The starting design was a helical minibinder of 71 residues, modelled against a thioredoxin from Halobacteriales.

Here is the target: MTTAEELDRPVPLDSQTELDDFLANHDRVLVEFYTDGCGICQSMEPVLSGVARSADVAVATMNPRDDPPLVEEYDVRSVPKLLYFEDGDLVDTREDGFVPADDLLELIGE

And here is the starting binder: SRERAERAYAEFLRRNAGIEAERLRREARAVLESGGDRRALERMRDRLRRHIEEYGGDAEIRYLYARILAA

The two are predicted to dock like this:
């Protein structure tokens, strides 16, 4: 059972199965693909945390190291890559480096 | 297939390692040239370590890491 407190920061997911479950439990989902060696991804952390606290969207992060087929499944070419889902459907993505908070809110329709 | 997925992941890592490595080389050289604010050195050390752990690091990256550790 996920509480509001658990949704006020990004949730790490490790596999396609975990992502599928996350999408089934939340109407609006924002996913960031990242790697540990990615400096821009680290800069995104406070932005993602801020969105998780302030917007009506569940935020998750995924390192494809834990499930390599995710790279092909979601065409992840560079990190960070942001994917926005509504009701389990992929609506929009960003794969253009750092995304400021205002642009991220625009991505999720806010 | 599993083989194709593994190749795609390897290519993904290589691409992202290259993008990050160019940034790291430039920034590490700048920190070393400045005479090394302690906090800047520690941040650079941590970034280089994470890069090497995730991507393996090329020879120049590993050299710069050693230089930062010695500073």
């Amino acid at each position: 059972m996920t509480t509001a407190e658990e949704l006020d920061r990004p949730v790490p997911l490790d596999s396609q199965t975990e992502l599928d479950d996350f999408l089934a439990n939340h109407d609006r989902v924002l996913v960031e693909f990242y790697t540990d060696g990615c400096g821009i991804c680290q800069s995104m952390e406070p932005v993602l945390s801020g969105v998780a606290r302030s917007a009506d969207v569940a935020v998750a992060t995924m390192n494809p190291r834990d499930d390599p087929p995710l790279v092909e499944e979601y065409d992840v070419r560079s990190v960070p890559k942001l994917l926005y889902f509504e009701d389990g459907d992929l609506v929009d993505t960003r794969e253009d480096g750092f995304v400021p908070a205002d642009d991220l809110l625009e991505l999720i329709g806010e | 297939s599993r083989e194709r997925a593994e190749r795609a992941y390897a290519e993904f890592l290589r691409r992202n390692a290259g993008i990050e490595a160019e940034r790291l080389r430039r920034e590490a050289r700048a920190v070393l040239e400045s005479g090394g604010d302690r906090r800047a050195l520690e941040r650079m050390r941590d970034r280089l370590r994470r890069h090497i752990e995730e991507y393996g690091g090329d020879a120049e990256i590993r050299y710069l890491y050693a230089r930062i550790l010695a500073a």

Every structure and outcome here came from comparing computer predictions of the interface, and none was measured.

Let's look at how the binder sat. Its first helix made most of the contacts. Arg4 formed a salt bridge with target Glu72, Ala5 rested on target Pro69, and Tyr9 lay across target Pro64, Arg65, Pro68 and Val71. Binder Phe12 settled into a largely nonpolar patch that included the target's Thr35, Pro64, Val71, Val76 and Val79. Binder Arg15 leaned against target Arg77, while binder Asn16 hydrogen-bonded to the target backbone at Arg77 and Val79. The second and third helices added mainly polar contacts, including a salt bridge from Glu54 to target Arg65. This design was our first reference, the best so far against which each variant was judged.

## Variant 1: E22N

The E22N change seemed to do nothing for predicted binding. It removed a negative charge from the second helix, but neither glutamate nor asparagine kept any contact with the target. We stayed with the starting design.

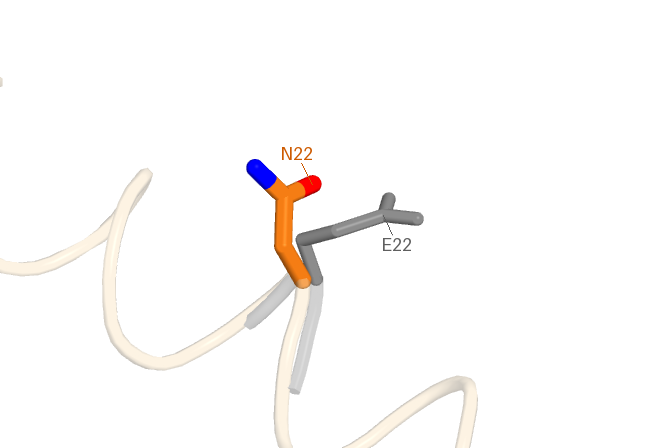
E22N, with the old side chain gray and the new one orange; target residues, blue in close-ups, are too distant to appear here. Only one of the repeated predictions is pictured each time, with dashes for its possible hydrogen bonds; some don't hold up in repeat predictions, and the text doesn't count them.

## Variant 2: A8R and A17D

In the A8R and A17D variant, predicted recognition of the target was poorer than in the reference. Binder Ala8 had only grazed target Val71, and Ala17, in a loop, had no lasting contact. The variant could not be placed reliably on the target, so contacts offered no explanation, and it was dropped.

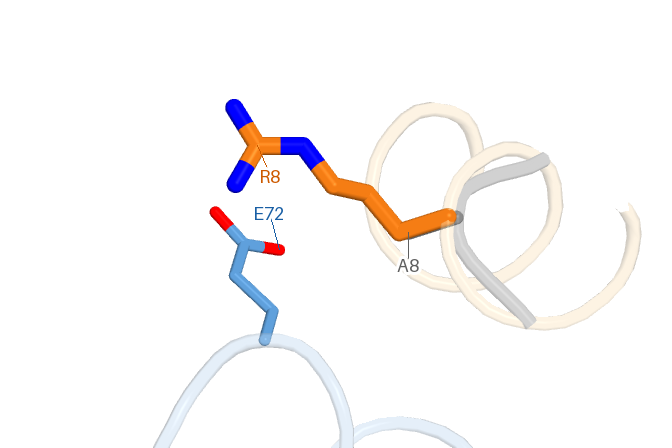
A8R beside target Glu72.

## Variant 3: F12H and E54Y

It was through F12H and E54Y that the binder was next modified, and its predicted affinity fell steeply. Histidine put a smaller, more polar ring where Phe12 had met the target's nonpolar patch. Tyrosine removed the charge that had paired with target Arg65. Either could have mattered, but no dependable complex emerged, and the reference stood.

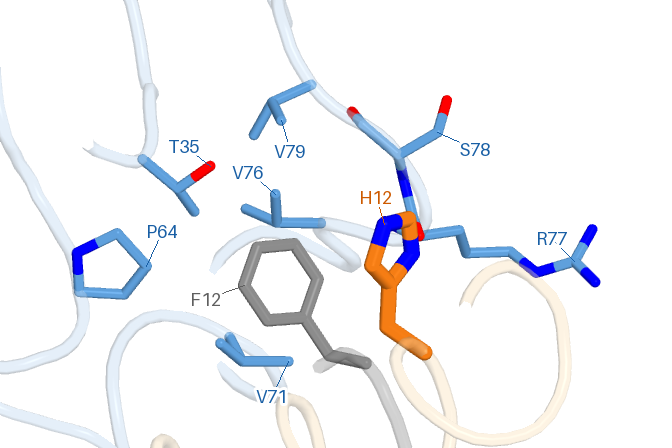
F12H laid onto the earlier design's pose, among target Thr35, Pro64, Val71, Val76 and Val79.

## Variant 4: A5V and R15L

Together, A5V and R15L seemed to make no difference to predicted binding. The larger valine reached target Pro68 as well as Pro69. Leucine still lay against target Arg77, without bringing a positive charge up to it as binder Arg15 had. Both sound like sensible chemistry, yet the pair brought no net gain and was not kept.

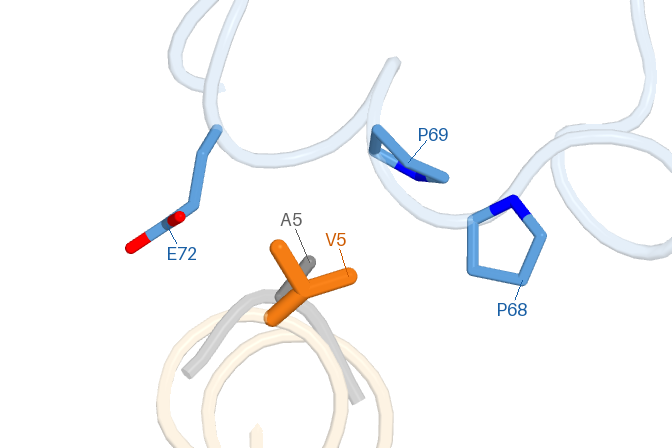
A5V near target Pro68, Pro69 and Glu72.

## Variant 5: A8R, A17D and R25M

With A8R, A17D and R25M, modelled recognition was poorer than in the reference. Of the original binder residues, only Ala8 had even brushed the target, at Val71. The variant had no trustworthy placement to explain the decline, and we kept the starting design.

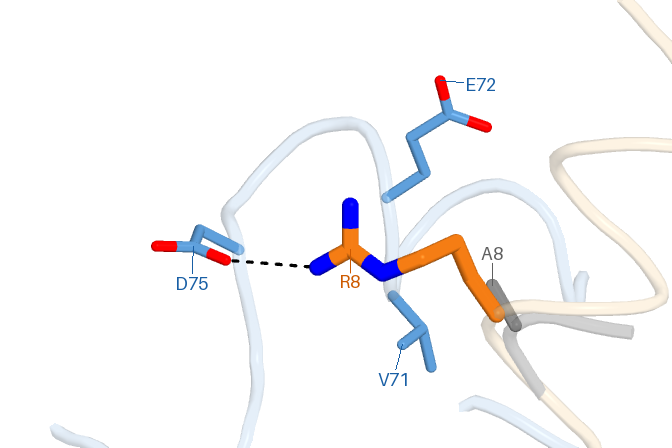
A8R with target Val71, Glu72 and Asp75.

## Variant 6: A8R and D58S

The binder then received A8R and D58S, and its predicted affinity rose. Where alanine had scarcely reached target Val71, arginine lay along target Glu72 and formed a salt bridge with target Asp75. A long, positive side chain plausibly suited this acidic stretch. Binder loop position 58 made no stable contact before or after, but it lost a negative charge, so we cannot credit the arginine alone. This became the reference.

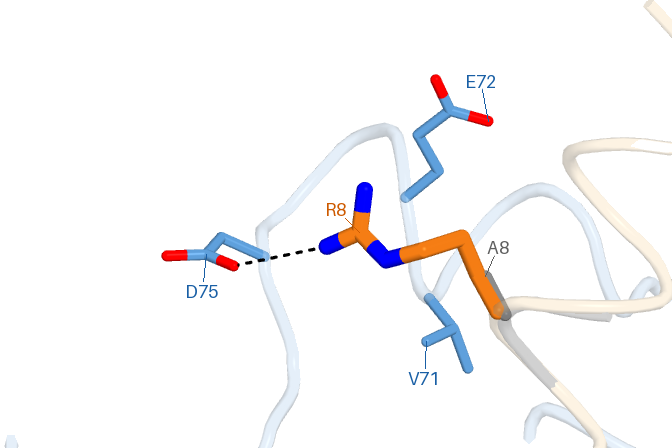
A8R alongside target Val71, Glu72 and Asp75.

## Variant 7: R25M

The R25M change seemed to hurt predicted binding. Neither arginine nor methionine engaged the target from this position on the second helix. Elsewhere, though, binder Glu54 lost a hydrogen bond to the backbone of target Asp36, which suggested an indirect effect. The reference was unchanged.

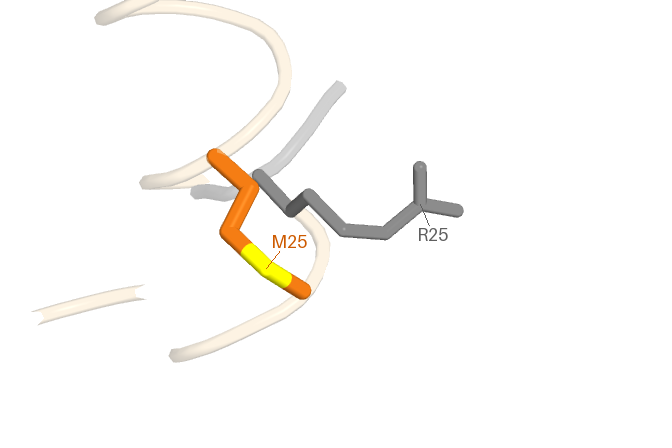
R25M, with no target residue near enough to draw.

## Variant 8: E22N

In the E22N variant, now built on A8R and D58S, predicted recognition was poorer than in the reference. Binder position 22 still held no contact with the target, and again the bond from binder Glu54 to the target's Asp36 backbone disappeared. Perhaps changing the charge on the second helix nudged the binder's seating. The variant was set aside.

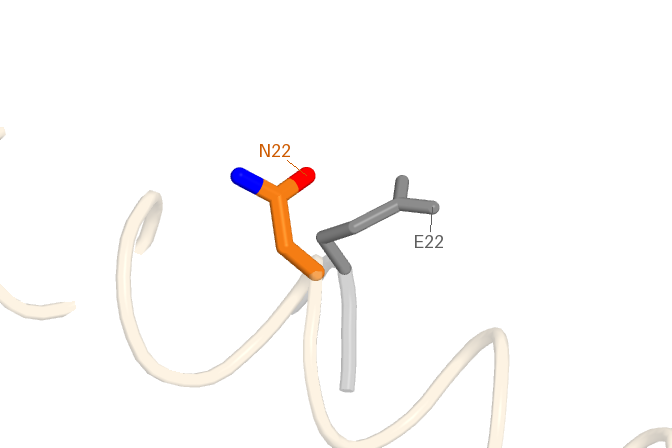
E22N, with no target residue in drawing range.

## Variant 9: F12E and R50L

Next came F12E and R50L, and computed affinity dropped sharply. Binder Arg50 had rested against target Asp36, and leucine took away its complementary charge. Glutamate, meanwhile, offered a charged group to the nonpolar patch that binder Phe12 had covered. Burying a charge is usually costly, but with paired mutations and no reliable structure, that remained an inference. Neither was kept.

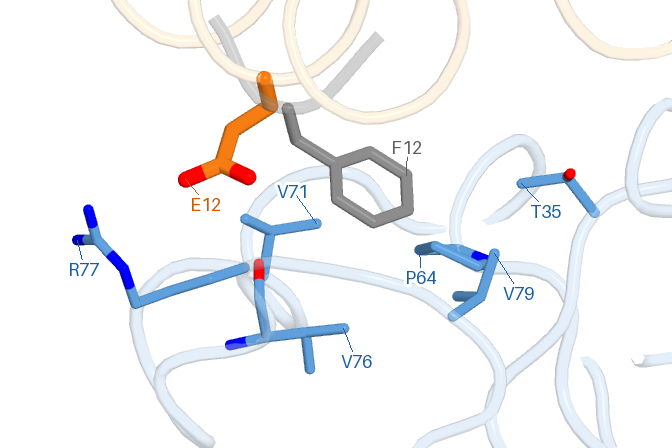
F12E laid onto the earlier design's pose, with target Thr35, Pro64, Val71, Val76 and Val79.

## Variant 10: A17D, I19P and R25M

The combination of A17D, I19P and R25M seemed to help predicted binding greatly. None of these positions had been in steady contact. Now the binder shifted, with its Asp17 against target Thr35 and its Met25 just reaching target Gly37, while its Pro19 stayed out of contact.

Notice how far the changes spread. The backbone of binder Ala5 gained a hydrogen bond to target Glu72, binder Asn16 settled against target Val79, and binder Arg29 bonded to the backbone of target Gly37. In exchange, binder Phe12, Arg50 and Glu54 gave up their packing against target Arg77, Asp36 and Thr35, respectively.

Proline restricts the backbone, and near the start of the second helix it may have encouraged the new seating, though no variant tested it alone. All three mutations entered the reference.

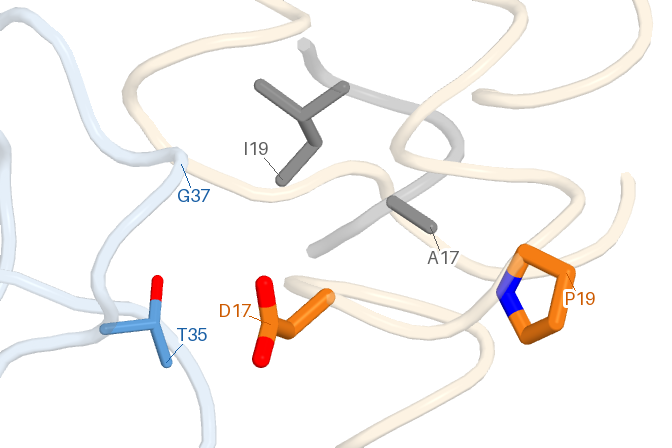
A17D and I19P with target Thr35 and Gly37.

## Variant 11: R29Y

In the R29Y variant, predicted recognition was far poorer than in the new reference. Arginine's hydrogen bond to the backbone of target Gly37 vanished, and tyrosine found no replacement. Binder Tyr63 also came away from target Ile40. Arginine's long, flexible reach probably helped hold this side of the interface in place, and it was retained.

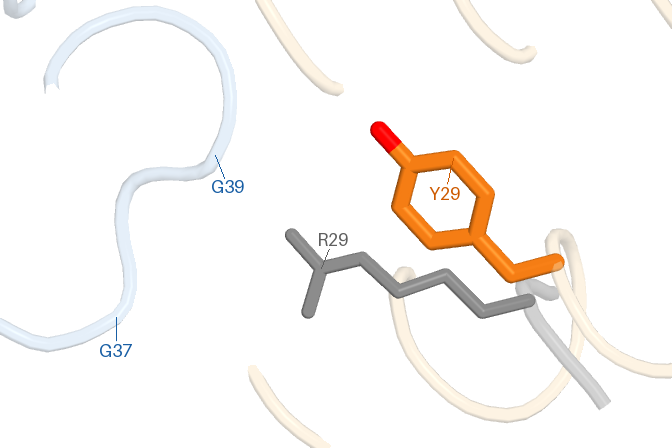
R29Y near target Gly37 and Gly39.

## Variant 12: R62E

It was through R62E that the fourth helix was modified, and expected affinity held steady. Arginine had only skimmed target Ser78 and Glu95, and glutamate made no lasting contact. The position was apparently peripheral enough to tolerate a charge reversal. The reference stayed.

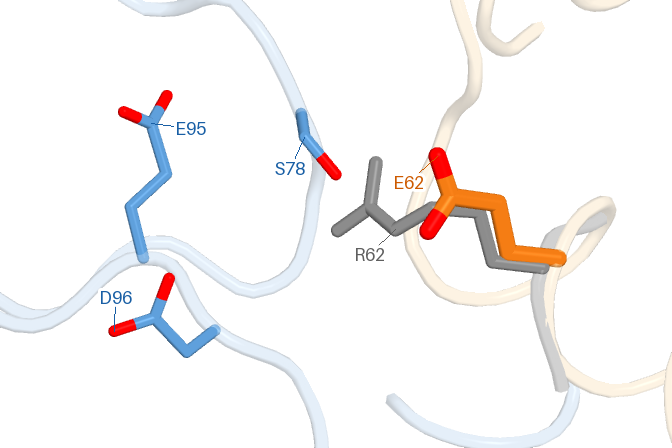
R62E with target Ser78, Glu95 and Asp96.

## Variant 13: N16D, A59H and E60N

The N16D, A59H and E60N changes seemed to hurt predicted binding badly. Binder Asn16 had bonded to the target backbone at Arg77 and Val79, and aspartate lacks its hydrogen-donating amide. Histidine added bulk where the backbone of binder Ala59 had bonded to target Ser78. Binder Glu60 had reached the target backbone at Gly39 and Ile40, and asparagine is shorter and uncharged. Without a credible complex, any of these could have been responsible. None was carried forward.

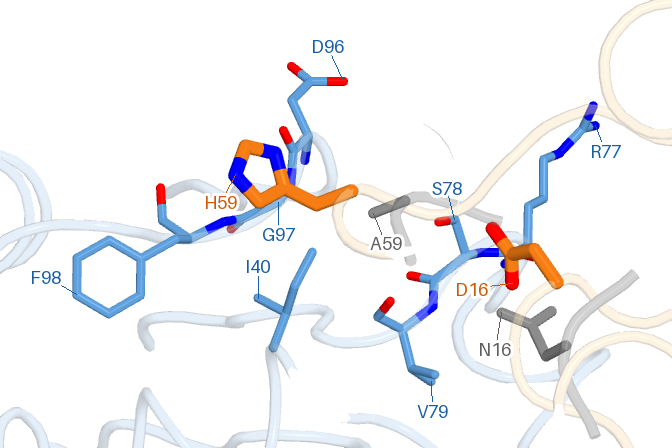
A59H and N16D laid onto the earlier design's pose, near target Ile40, Arg77, Ser78, Val79 and Asp96.

## Variant 14: E22N

In this E22N variant, predicted recognition was improved over the reference. With the binder in its shifted position, asparagine lightly touched target Gly37, where glutamate had made no stable contact. So faint a touch hardly explained the gain. Still, the same mutation had now been neutral, harmful and helpful, depending on the design that received it. This time it joined the reference.

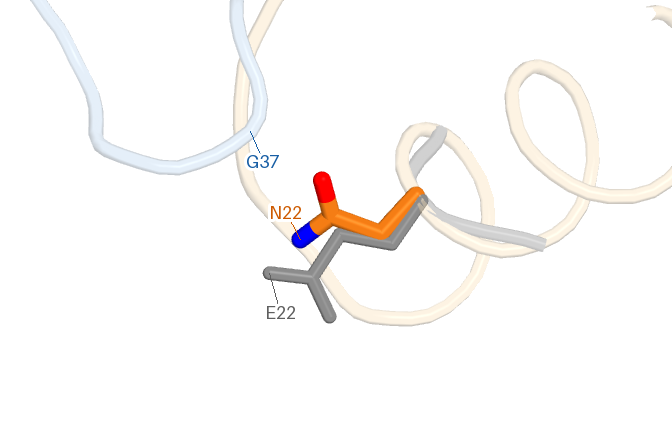
E22N beside target Gly37.

## Variant 15: R15Y

The binder was then altered by R15Y, and its modelled affinity fell a long way. Arginine had lain along target Arg77 and hydrogen-bonded to its backbone. Tyrosine hardly met that residue, and binder Asn16 lost its packing against target Ser78. Recall that leucine, alongside A5V, was tolerated in the starting design, where that backbone bond was absent. Binder Arg15 may have become important once the bond formed, and it stayed.

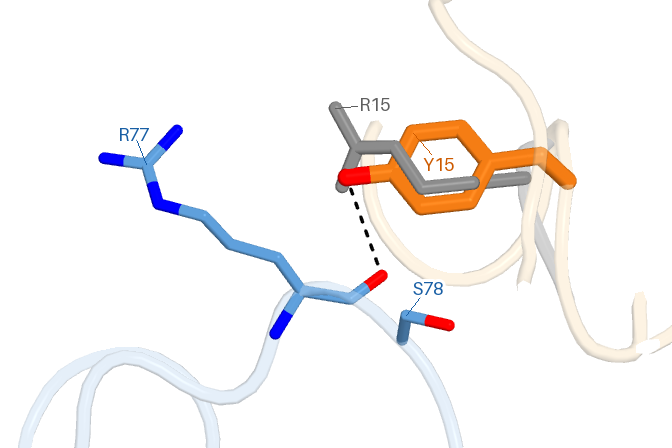
R15Y with target Arg77 and Ser78.

## Variant 16: D17E, A59P and E60L

Together, D17E, A59P and E60L seemed to do severe harm to predicted binding. Glutamate lengthened the side chain that had rested on target Thr35. Proline, which has no backbone amide hydrogen, could have disrupted the bond to target Ser78. Leucine's side chain could not hydrogen-bond to target Gly39 and Ile40. No convincing placement was found to distinguish these possibilities, and the variant was discarded.

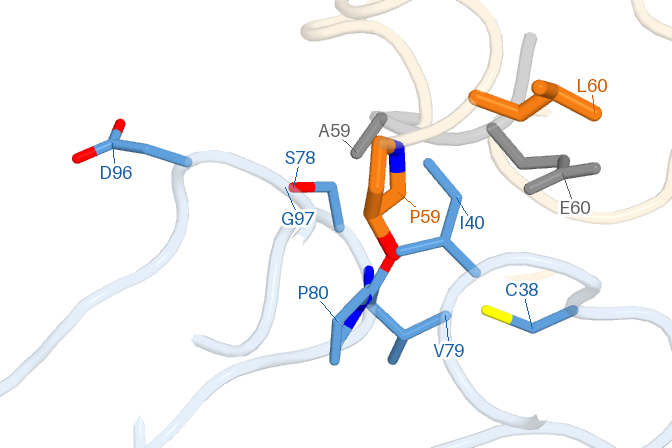
A59P and E60L near target Cys38, Ile40, Ser78 and Val79.

## Variant 17: R4I, Y9I and F12R

In the R4I, Y9I and F12R variant, computed recognition was much poorer than in the reference. The mutations removed the charge paired with target Glu72, the ring spanning target Pro64, Pro68 and Val71, and the ring in the neighboring nonpolar patch. That probably stripped the first helix of much of its grip, although the resulting arrangement was too uncertain to inspect. The reference held.

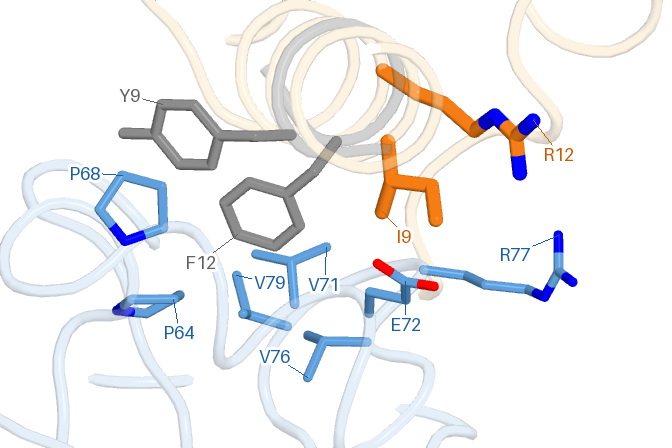
F12R and Y9I among target Pro64, Pro68, Val71, Val76 and Val79.

## Variant 18: F12R, A59F and E60R

With F12R, A59F and E60R, the binder's predicted affinity plunged. Arginine again replaced the ring facing the target's valines, and phenylalanine added bulk at the close approach to target Ser78. The glutamate that had bonded to target Gly39 and Ile40 became a positive residue. Each was a plausible mismatch, but no secure structure showed which mattered, and none was adopted.

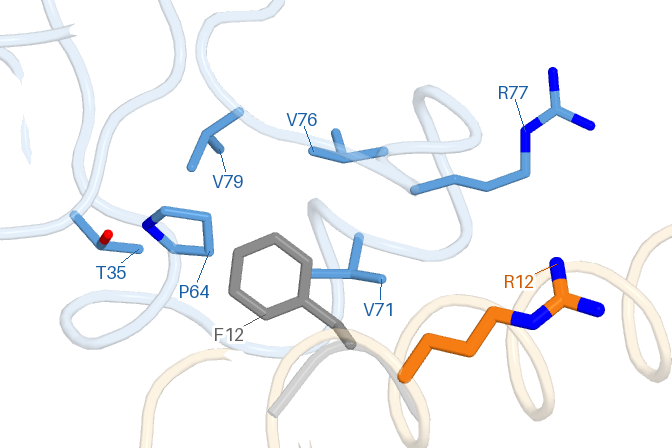
F12R laid onto the earlier design's pose, facing target Thr35, Pro64, Val71, Val76 and Val79.

## Variant 19: R4Y and E60R

The R4Y and E60R changes seemed to hurt predicted binding greatly. Tyrosine could not preserve the salt bridge to target Glu72. Arginine donates hydrogen bonds, whereas binder Glu60 had presumably accepted them from the backbone amides of target Gly39 and Ile40. The complex could not be modelled with confidence, so the blame remained undivided and the reference was kept.

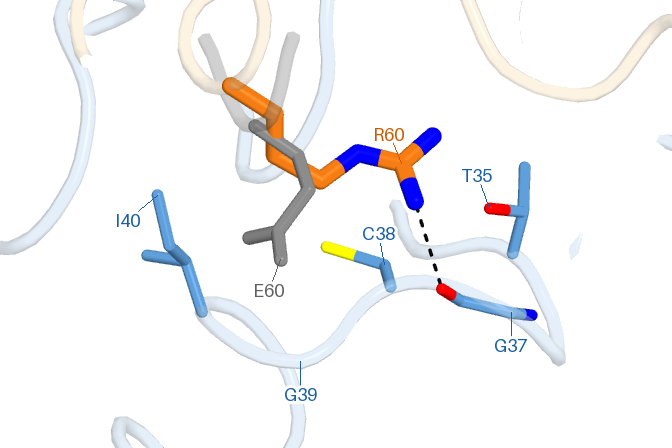
E60R near target Gly37, Cys38, Gly39 and Ile40.

## What the predictions favored

The best design was variant 14, carrying A8R, A17D, I19P, E22N, R25M and D58S. It had a confidently modelled interface and was predicted to bind far better than the start.

Here is its sequence: SRERAERRYAEFLRRNDGPEANRLMREARAVLESGGDRRALERMRDRLRRHIEEYGGSAEIRYLYARILAA

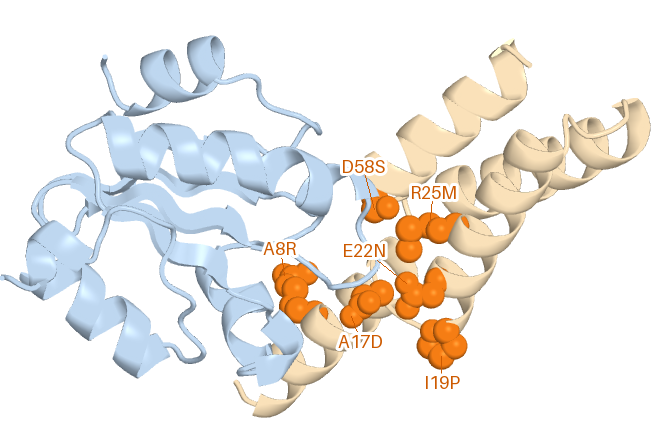
The whole final complex, with the target pale blue, the binder pale orange and side chains that differ from the start as orange spheres.

So what did this target want? Along the binder's first helix, the predictions favored aromatic rings, Tyr9 and Phe12, over the target's prolines and valines, with Arg4 and Arg8 beside acidic target Glu72. They also favored side chains able to hydrogen-bond to exposed target backbone: binder Arg15 to target Arg77, binder Asn16 to target Arg77 and Val79, binder Arg29 to target Gly37, and binder Glu60 to target Gly39 and Ile40. Binder Asp17, Ala59 and Tyr63 completed the surface, against target Thr35, Ser78 and Ile40, respectively. Among these, only Arg15 and Arg29 were tested by single mutations, so the case for the others rested on grouped mutations or modelled contacts.

The predictions disfavored tyrosine in place of either of those arginines. They also went against every variant with a polar or charged residue at binder position 12, a bulky residue or proline at 59, or a replacement for glutamate at 60. What they favored was keeping the nonpolar center and its surrounding hydrogen bonds intact, and judging edge positions such as 17, 22 and 25 afresh whenever the rest of the binder changed.